Side-chain changes in a nanobody modelled against a proteasome beta subunit

The target, a proteasome beta subunit from Monodopsidaceae (possibly a single domain of it): MDTLLGIKGDGFVLIAADASAARSILVFKTDQDKIAALDSHKLLAAAGPNADCSNLTEYVQKNMALYEFNNDLKLGTHAAANFIRRTLATALRKGPYQTNLLLGGFDEKDGAALYFLDYLGSMQKVNFGAQGYASNFTLSIFDREYREGMTLPEAEVVLEKAKKELAVRFLISQPKWIMKVVDKDGVRTL

The starting binder, a nanobody of 116 residues: QVQLVESGGGLVQPRGSLRLSCAASGFISSILVISWYRQAPGKEREMVSTILIKEGKTNYSDSVKGRFTISRDNAKNTVYLHMNSLKPEDTAVYYCNALTKYGYPWGQGTQVTVSS

Here is the predicted structure of the unmutated complex.
């Protein structure tokens, strides 16, 4: 029941996730934060079983912190995406992390980037993305509304439109949303 | 979720010493890394020292190696920056920062002034 949304605009990536944790009809939590910071300039949103998401996210965070510590160099966003892809692919042989991901980052040299990753090791650089419940419906909204060079307020309007259409279409109580952005100044929660 | 509060700044003579403290509160089990940064007037914020919380490994910028030491007190949830042989160039606002599972919080900063 996880929903992840992401939009890359002019110099930023905006990521949103629903804050619910539920099993069947039982809601366990209404403020679960599915969007982790990997470093000062990277956000990772994860959808799937809680243990898989937590274990993958923590593994990636620790390895990236060790890399920066050992090399005095922050990984670029593309390199981080490849590291995550390889981690997921390696895990397939022994016990996959059943996690589907959106990675957003900002690099001084390459600017803003958004990556779609799935637990089978697929990786794609995208302008917008969605994971989880009703993702095909959400992607169709983004495909209709997305414009290159969008400002943050414009991207927020598109996200709000998607949230409202999801609530109406699927007749379910939408949980609280958590939204985070990354730009040249780093990660922050909206 | 995680709050950081710096303390220990002040006015000090060249070649003097200070100890800065970064006290962490809130969801402290989520903290992976604590770093000290500094920002002098008109300059960009720069990294000074870093400690990996679980591993205890430390690193330093070239400008402070041999003079500054980062350490931690897990019982008090506090990271220290021990600054020795201070120079006028060390004058800056010093910030602590944490990489946590869910965010990248900063403290409010503490002023260090090294003057003759």
């Amino acid at each position: 029941m996880d929903t992840l949304l992401g939009i890359k605009g002019d110099g930023f990536v905006l990521i949103a996730a629903d804050a619910s944790a539920a099993r069947s009809i039982l809601v366990f939590k209404t403020d679960q934060d599915k969007i982790a910071a990997l470093d000062s300039h990277k956000l990772l949103a994860a959808a799937g079983p809680n243990a898989d998401c937590s274990n993958l996210t923590e593994y990636v965070q620790k390895n990236m912190a060790l890399y920066e510590f050992n090399n005095d160099l922050k990984l670029g966003t593309h390199a981080a995406a490849n590291f995550i892809r390889r981690t997921l692919a390696t895990a397939l042989r022994k016990g996959p992390y059943q996690t589907n991901l959106l990675l957003g980052g900002f690099d001084e040299k390459d600017g803003a980037a958004l990556y779609f990753l799935d637990y089978l090791g697929s990786m794609q650089k995208v302008n917008f993305g969605a994971q989880g419940y009703a993702s095909n419906f959400t992607l169709s909204i983004f495909d209709r509304e997305y414009r290159e060079g969008m400002t943050l307020p414009e991207a927020e309007v598109v996200l709000e439109k998607a949230k409202k259409e999801l609530a109406v279409r699927f007749l379910i109580s939408q949980p609280k949303w958590i939204m985070k952005v990354v730009d040249k100044d780093g990660v922050r929660t909206l | 979720q995680v709050q950081l509060v710096e303390s220990g700044g002040g006015l000090v003579q060249p070649r003097g010493s200070l100890r800065l403290s970064c006290a962490a509160s809130g969801f402290i089990s989520s903290i992976l890394v604590i770093s000290w940064y500094r920002q002098a007037p008109g300059k960009e914020r720069e990294m000074v020292s870093t400690i990996l919380i679980k591993e205890g490994k430390t690193n330093y910028s070239d400008s402070v190696k041999g003079r500054f030491t980062i350490s931690r007190d897990n019982a008090k949830n506090t990271v220290y920056l021990h600054m020795n042989s201070l120079k006028p160039e060390d004058t800056a606002v010093y910030y602590c920062n944490a990489l946590t599972k869910y965010g990248y919080p900063w403290g409010q900063g503490t002023q260090v002034t090294v003057s003759s």

The site on the target had a helical part, made up of E58, Q61, K62, A65, L66, E68, F69 and N70. It also took in strand residues I35 to D39 and K180, and loop residues D33 and S40. All structures and binding outcomes described here were computed, not measured. Both chains are numbered sequentially, with no antibody numbering scheme.

At the start, the nanobody's CDR1 and CDR2 loops faced the helical part, while CDR3 reached from the target's Q61 across to the strand and loop residues. Each design was built on the best one so far, called the reference, and compared with it.

The first design made the change G103D in CDR3, and was predicted to hold the target about as tightly as before. Glycine had only grazed the target's A37, and aspartate did the same. The binder's L52 picked up a contact with the target's L66, but the new carboxylate found no partner. The starting sequence remained the reference.

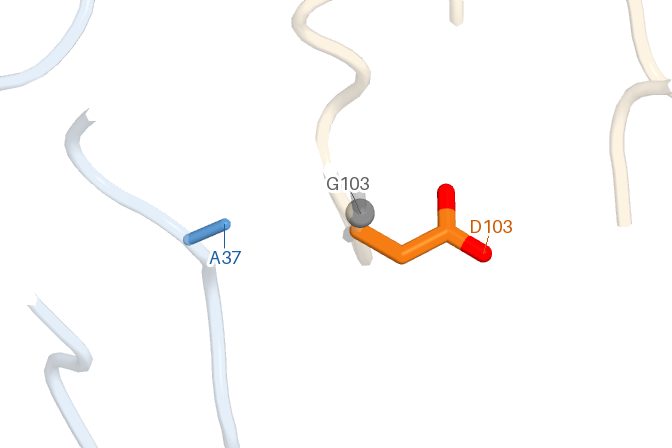
G103D beside the target's A37, with the old side chain in gray, the new one in orange and target residues in blue. Dashes in these pictures mark polar contacts in a single prediction; the text follows the consensus of the predictions, so the two can differ.

Following L52F in CDR2, predicted binding was better. Leucine had just reached the target's A65 and L66, whereas phenylalanine lay against both and against K62. The broad ring probably covered this patch of helix more fully, including the nonpolar stem of the lysine. The binder's L32 also gained contact with the target's K62, and its M47 with the target's E68. This design became the reference.

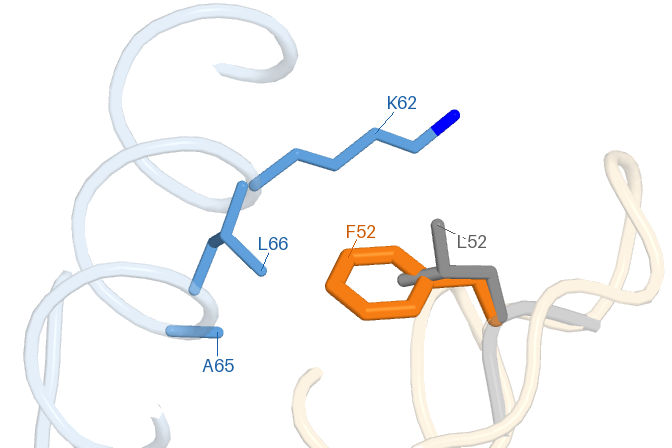
L52F with the target's K62, A65 and L66, the old binder laid onto the new pose.

For the design combining T50W and F52Y in CDR2, computed binding deteriorated sharply. No reliable pose emerged, so there were no new contacts to read. The binder's T50 had rested against the target's F69, where tryptophan may have been too bulky, and tyrosine may have pushed a hydroxyl into the nonpolar patch under position 52. The two effects could not be separated, and neither change was kept.

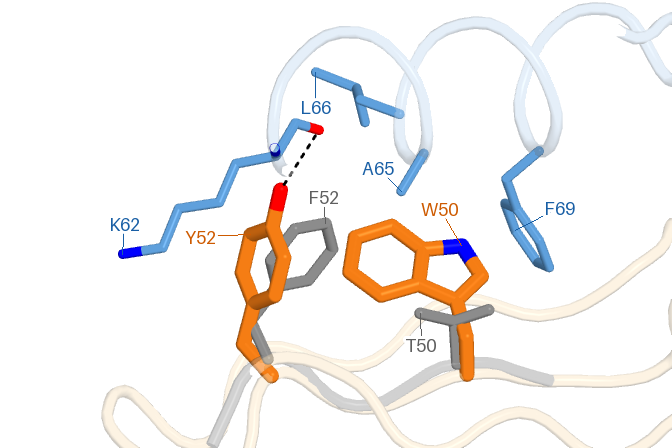
T50W and F52Y with the target's K62, A65, L66 and F69.

K57L in CDR2, together with G103K, made the binder stick less tightly in the prediction. Position 57 traded the target's L66 for F69, and the new K103 merely brushed the target's D33, A37 and T189, forming no salt bridge. Around the target's F69, the binder's F52 gained a contact and N59 a hydrogen bond to the backbone, while M47 lost its contact. The reference stayed as it was.

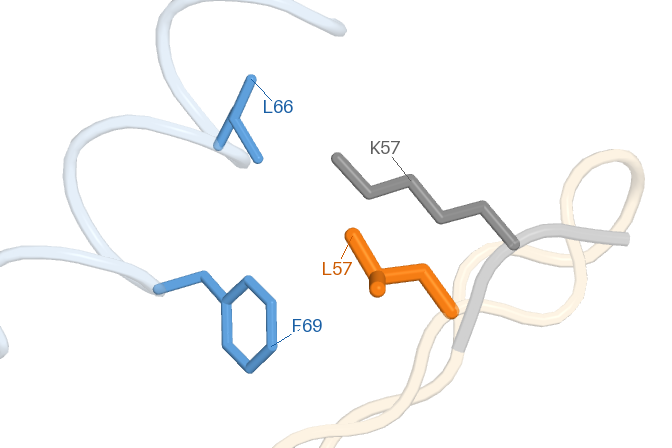
K57L with the target's L66 and F69.

With K57L alone, the target was expected to be bound about as well as by the reference. Lysine had leaned on the target's L66 and leucine hardly reached it, so that contact seemed to matter little. This pointed to K103, alone or in combination, as the likely liability in the preceding design. K57L was not carried forward.

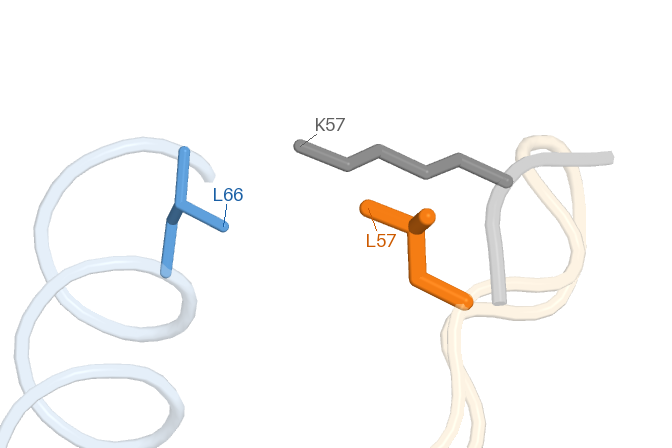
K57L beside the target's L66.

For the design pairing K57I with G103D, predicted binding improved. Isoleucine made no lasting contact with the target, and D103 still only skimmed the target's A37. The gain appeared next door, where the binder's Y102 formed a backbone-to-backbone hydrogen bond with A37. Aspartate is less flexible than glycine and may have steadied CDR3 against the strand, although it had been neutral in the starting sequence and this design could not divide the credit. Both changes entered the reference.

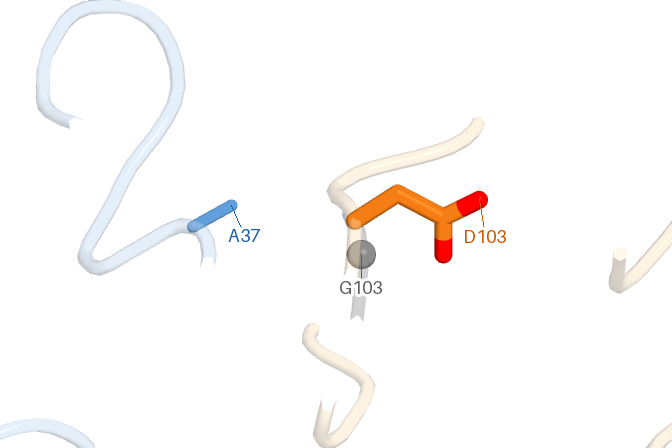
G103D beside the target's A37.

Put simply, E55R in CDR2 made modelled binding far weaker. The binder's glutamate had lain against the target's K62 and formed a salt bridge with it, despite the like charge of the target's E58 nearby. With arginine, the complex could not be placed with confidence. Reversing the charge presumably replaced attraction to K62 with repulsion, and E55 was retained.

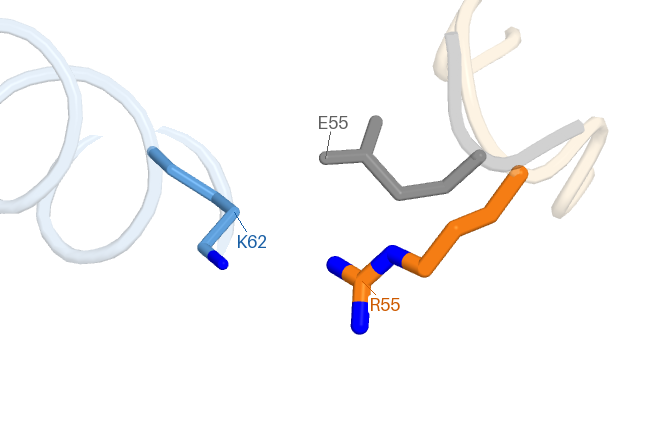
E55R beside the target's K62.

After L32F in CDR1, the target was predicted to be bound less well. Phenylalanine touched the same target residues as leucine, namely E58, Q61 and K62, while the backbone bond from the binder's Y102 to the target's A37 disappeared. The larger ring reached nothing new and may have shifted the binder slightly. Leucine stayed.

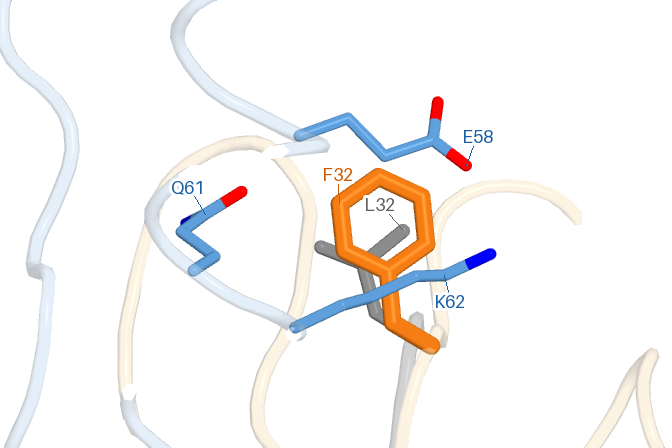
L32F with the target's E58, Q61 and K62.

For the reversion F52L, computed binding fell steeply. Of the three target residues under the ring, leucine kept L66 and gave up K62 and A65. This agreed with the earlier gain from phenylalanine and suggested that covering the whole patch mattered. F52 was kept.

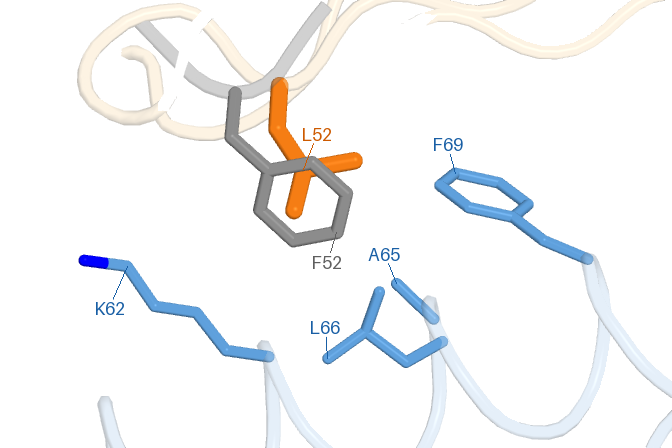
F52L with the target's K62, A65, L66 and F69.

The reversion D103G loosened the binder's predicted hold. Either residue made only glancing contact with the target's A37, but with glycine the neighboring Y102 lost its backbone bond to that residue. Aspartate therefore did contribute in this background, probably through the shape of the loop, and it remained in the reference.

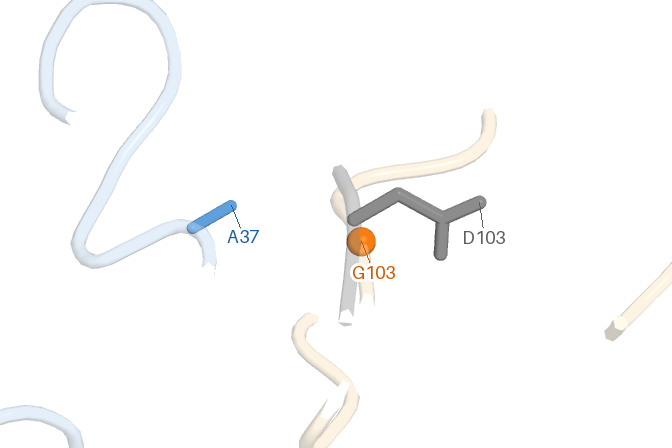
D103G beside the target's A37.

Following N59E in CDR2, modelled binding was worse. Asparagine had sat against the target's F69, and the longer glutamate touched L66 as well, yet the bond between the binder's Y102 and the target's A37 was lost. A charge beside two hydrophobic side chains may have cost more than the added contact repaid. The change was dropped.

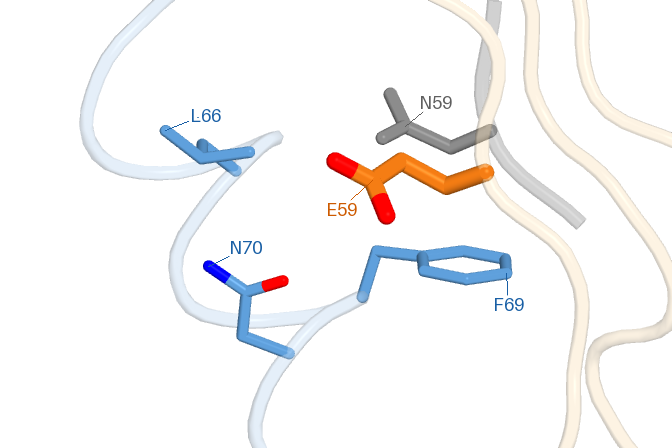
N59E with the target's L66, F69 and N70.

For the double reversion F52L and D103G, predicted binding deteriorated greatly. The losses seen separately appeared together: position 52 held only the target's L66, and the binder's Y102 no longer bonded to the target's A37. K57I, the only remaining difference from the start, evidently could not make up for them. The reference was unchanged.

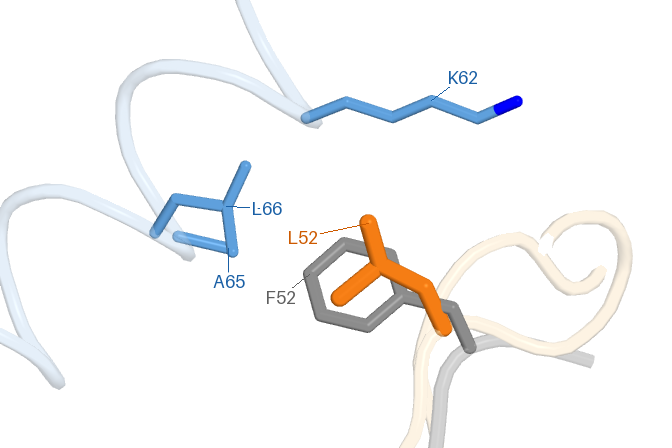
F52L with the target's K62, A65 and L66.

E55N left the binder sticking far less tightly in the calculation, with no trustworthy pose. Asparagine is shorter than glutamate and neutral, so it could not preserve the salt bridge to the target's K62. Since it brought no positive charge, repulsion alone was unlikely to explain the arginine result, and both designs pointed to the loss of the acid. E55 again stayed.

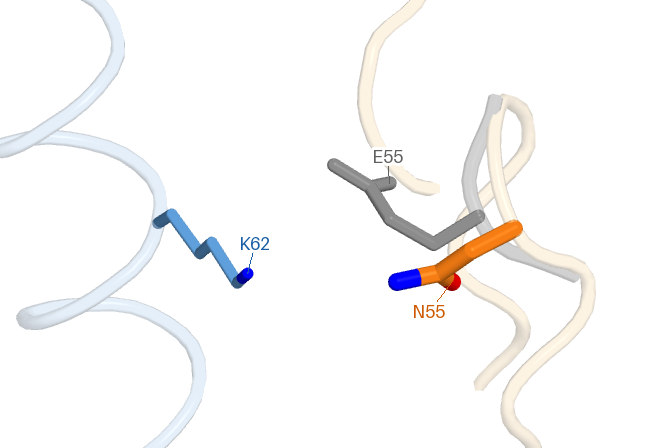
E55N beside the target's K62.

With Y102W in CDR3, the target was expected to be bound less well. Tryptophan preserved the contact with the target's D33 and the hydrogen bond involving backbone with K180, but not the backbone pairing with A37. The bigger ring may have held the main chain away from the strand. Tyrosine was retained.

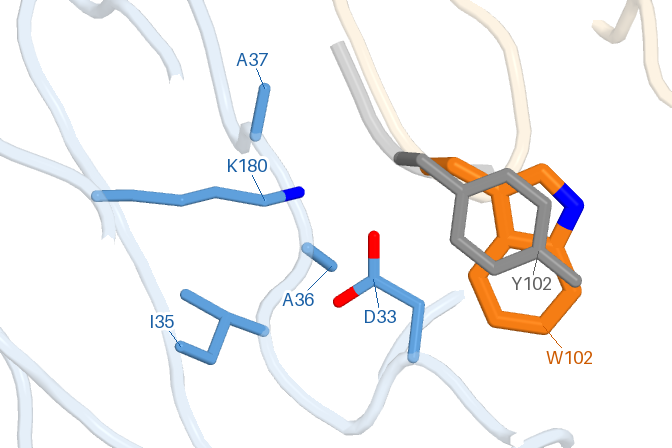
Y102W with the target's D33, I35, A36, A37 and K180.

For Y104F, also in CDR3, computed binding declined. Both rings lay against the target's D39 and S40, so the contacts did not explain the loss. The hydroxyl may simply have suited that polar edge, though no hydrogen bond to the target was seen for it. The change was not kept.

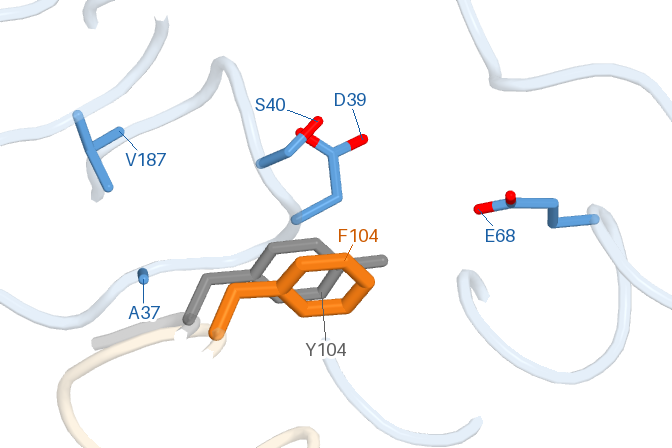
Y104F with the target's A37, D39, S40, E68 and V187.

T50A in CDR2 tightened the binder's predicted grip. Alanine still met the target's F69, as threonine had, and the binder's S35 now reached that ring too. Trimming a branched, polar side chain probably let F69 settle closer to the nanobody. That would also fit the earlier result with tryptophan here, although that design carried a second change. T50A joined the reference.

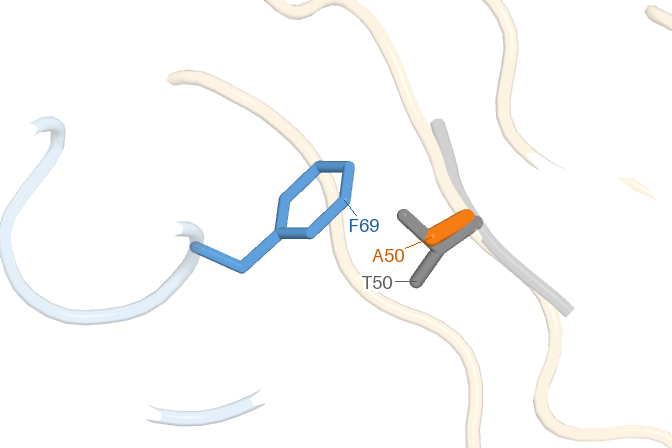
T50A beside the target's F69.

Following K54Q in CDR2 and K101T in CDR3, modelled binding was much worse. By now the binder's K54 only grazed the target's K62, and its K101 the target's A36 and Q61. Glutamine gained a hydrogen bond to K62 and T101 one involving backbone with Q61, but the binder's Y102 lost its bond to the target's A37. The new bonds apparently did not compensate for that or for the two lost positive charges. Neither change could be singled out, and both were dropped.

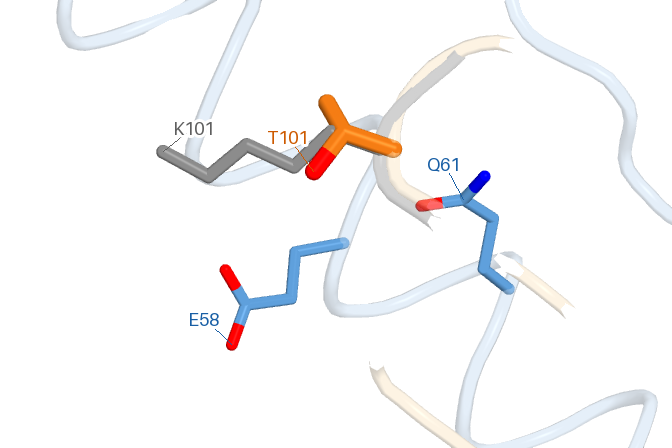
K101T with the target's E58 and Q61.

For Y104F, now made in the reference carrying A50, predicted binding deteriorated markedly. The ring again met the target's D39 and S40. This time the binder's K101 gained a hydrogen bond involving backbone with the target's Q61, while Y102 lost its pairing with the target's A37, suggesting that CDR3 had shifted. Tyrosine was favored in both backgrounds and was retained.

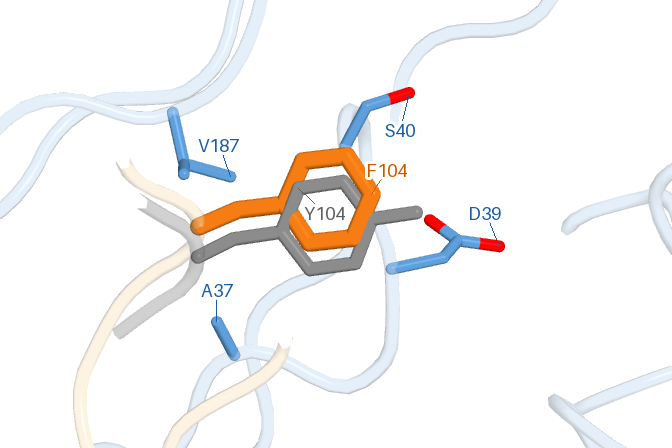
Y104F with the target's A37, D39, S40 and V187.

The best design overall carried T50A, L52F, K57I and G103D. It was predicted to bind far better than the start, with a confidently modelled interface.

Its sequence: QVQLVESGGGLVQPRGSLRLSCAASGFISSILVISWYRQAPGKEREMVSAIFIKEGITNYSDSVKGRFTISRDNAKNTVYLHMNSLKPEDTAVYYCNALTKYDYPWGQGTQVTVSS

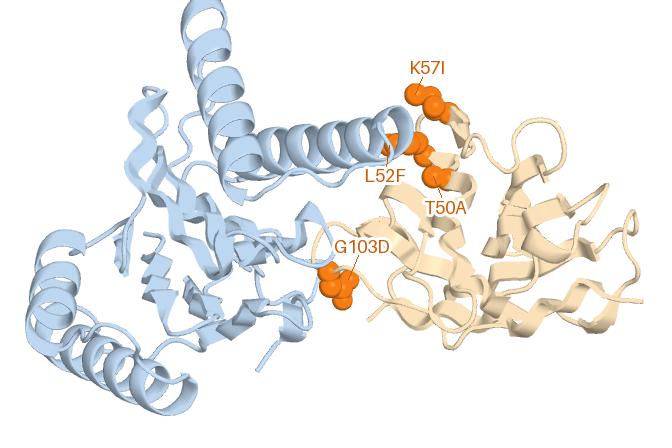
The whole final complex, with the target in pale blue, the binder in pale orange and the side chains that differ from the start as orange spheres.

On the helical part of this target, the predictions favored phenylalanine at binder position 52 to cover K62, A65 and L66, and glutamate at 55 to pair with K62. They preferred leucine to phenylalanine at 32, against the target's E58, Q61 and K62. The target's F69 was best accommodated by a small alanine at 50 and a neutral asparagine at 59, flanked by the binder's S35 and M47. The binder's Y37, L99 and T100 also touched this part of the target but were never varied, and position 57 needed no steady contact.

Along the strand and loops, the predictions favored tyrosine at binder position 102, against the target's D33 and with its backbone paired to A37, and tyrosine at 104, against the target's D39 and S40. Aspartate at 103 appeared to support that pairing once F52 and I57 were present. The predictions argued against removing the acid at 55, shrinking 52, enlarging 32 or 102, putting an acid at 59 or stripping the hydroxyl from 104. They also disfavored the pairs T50W with F52Y, K57L with G103K, and K54Q with K101T. Extra contacts were a poor guide, since several designs that gained one lost the backbone bond to the target's A37 and were computed to bind less well.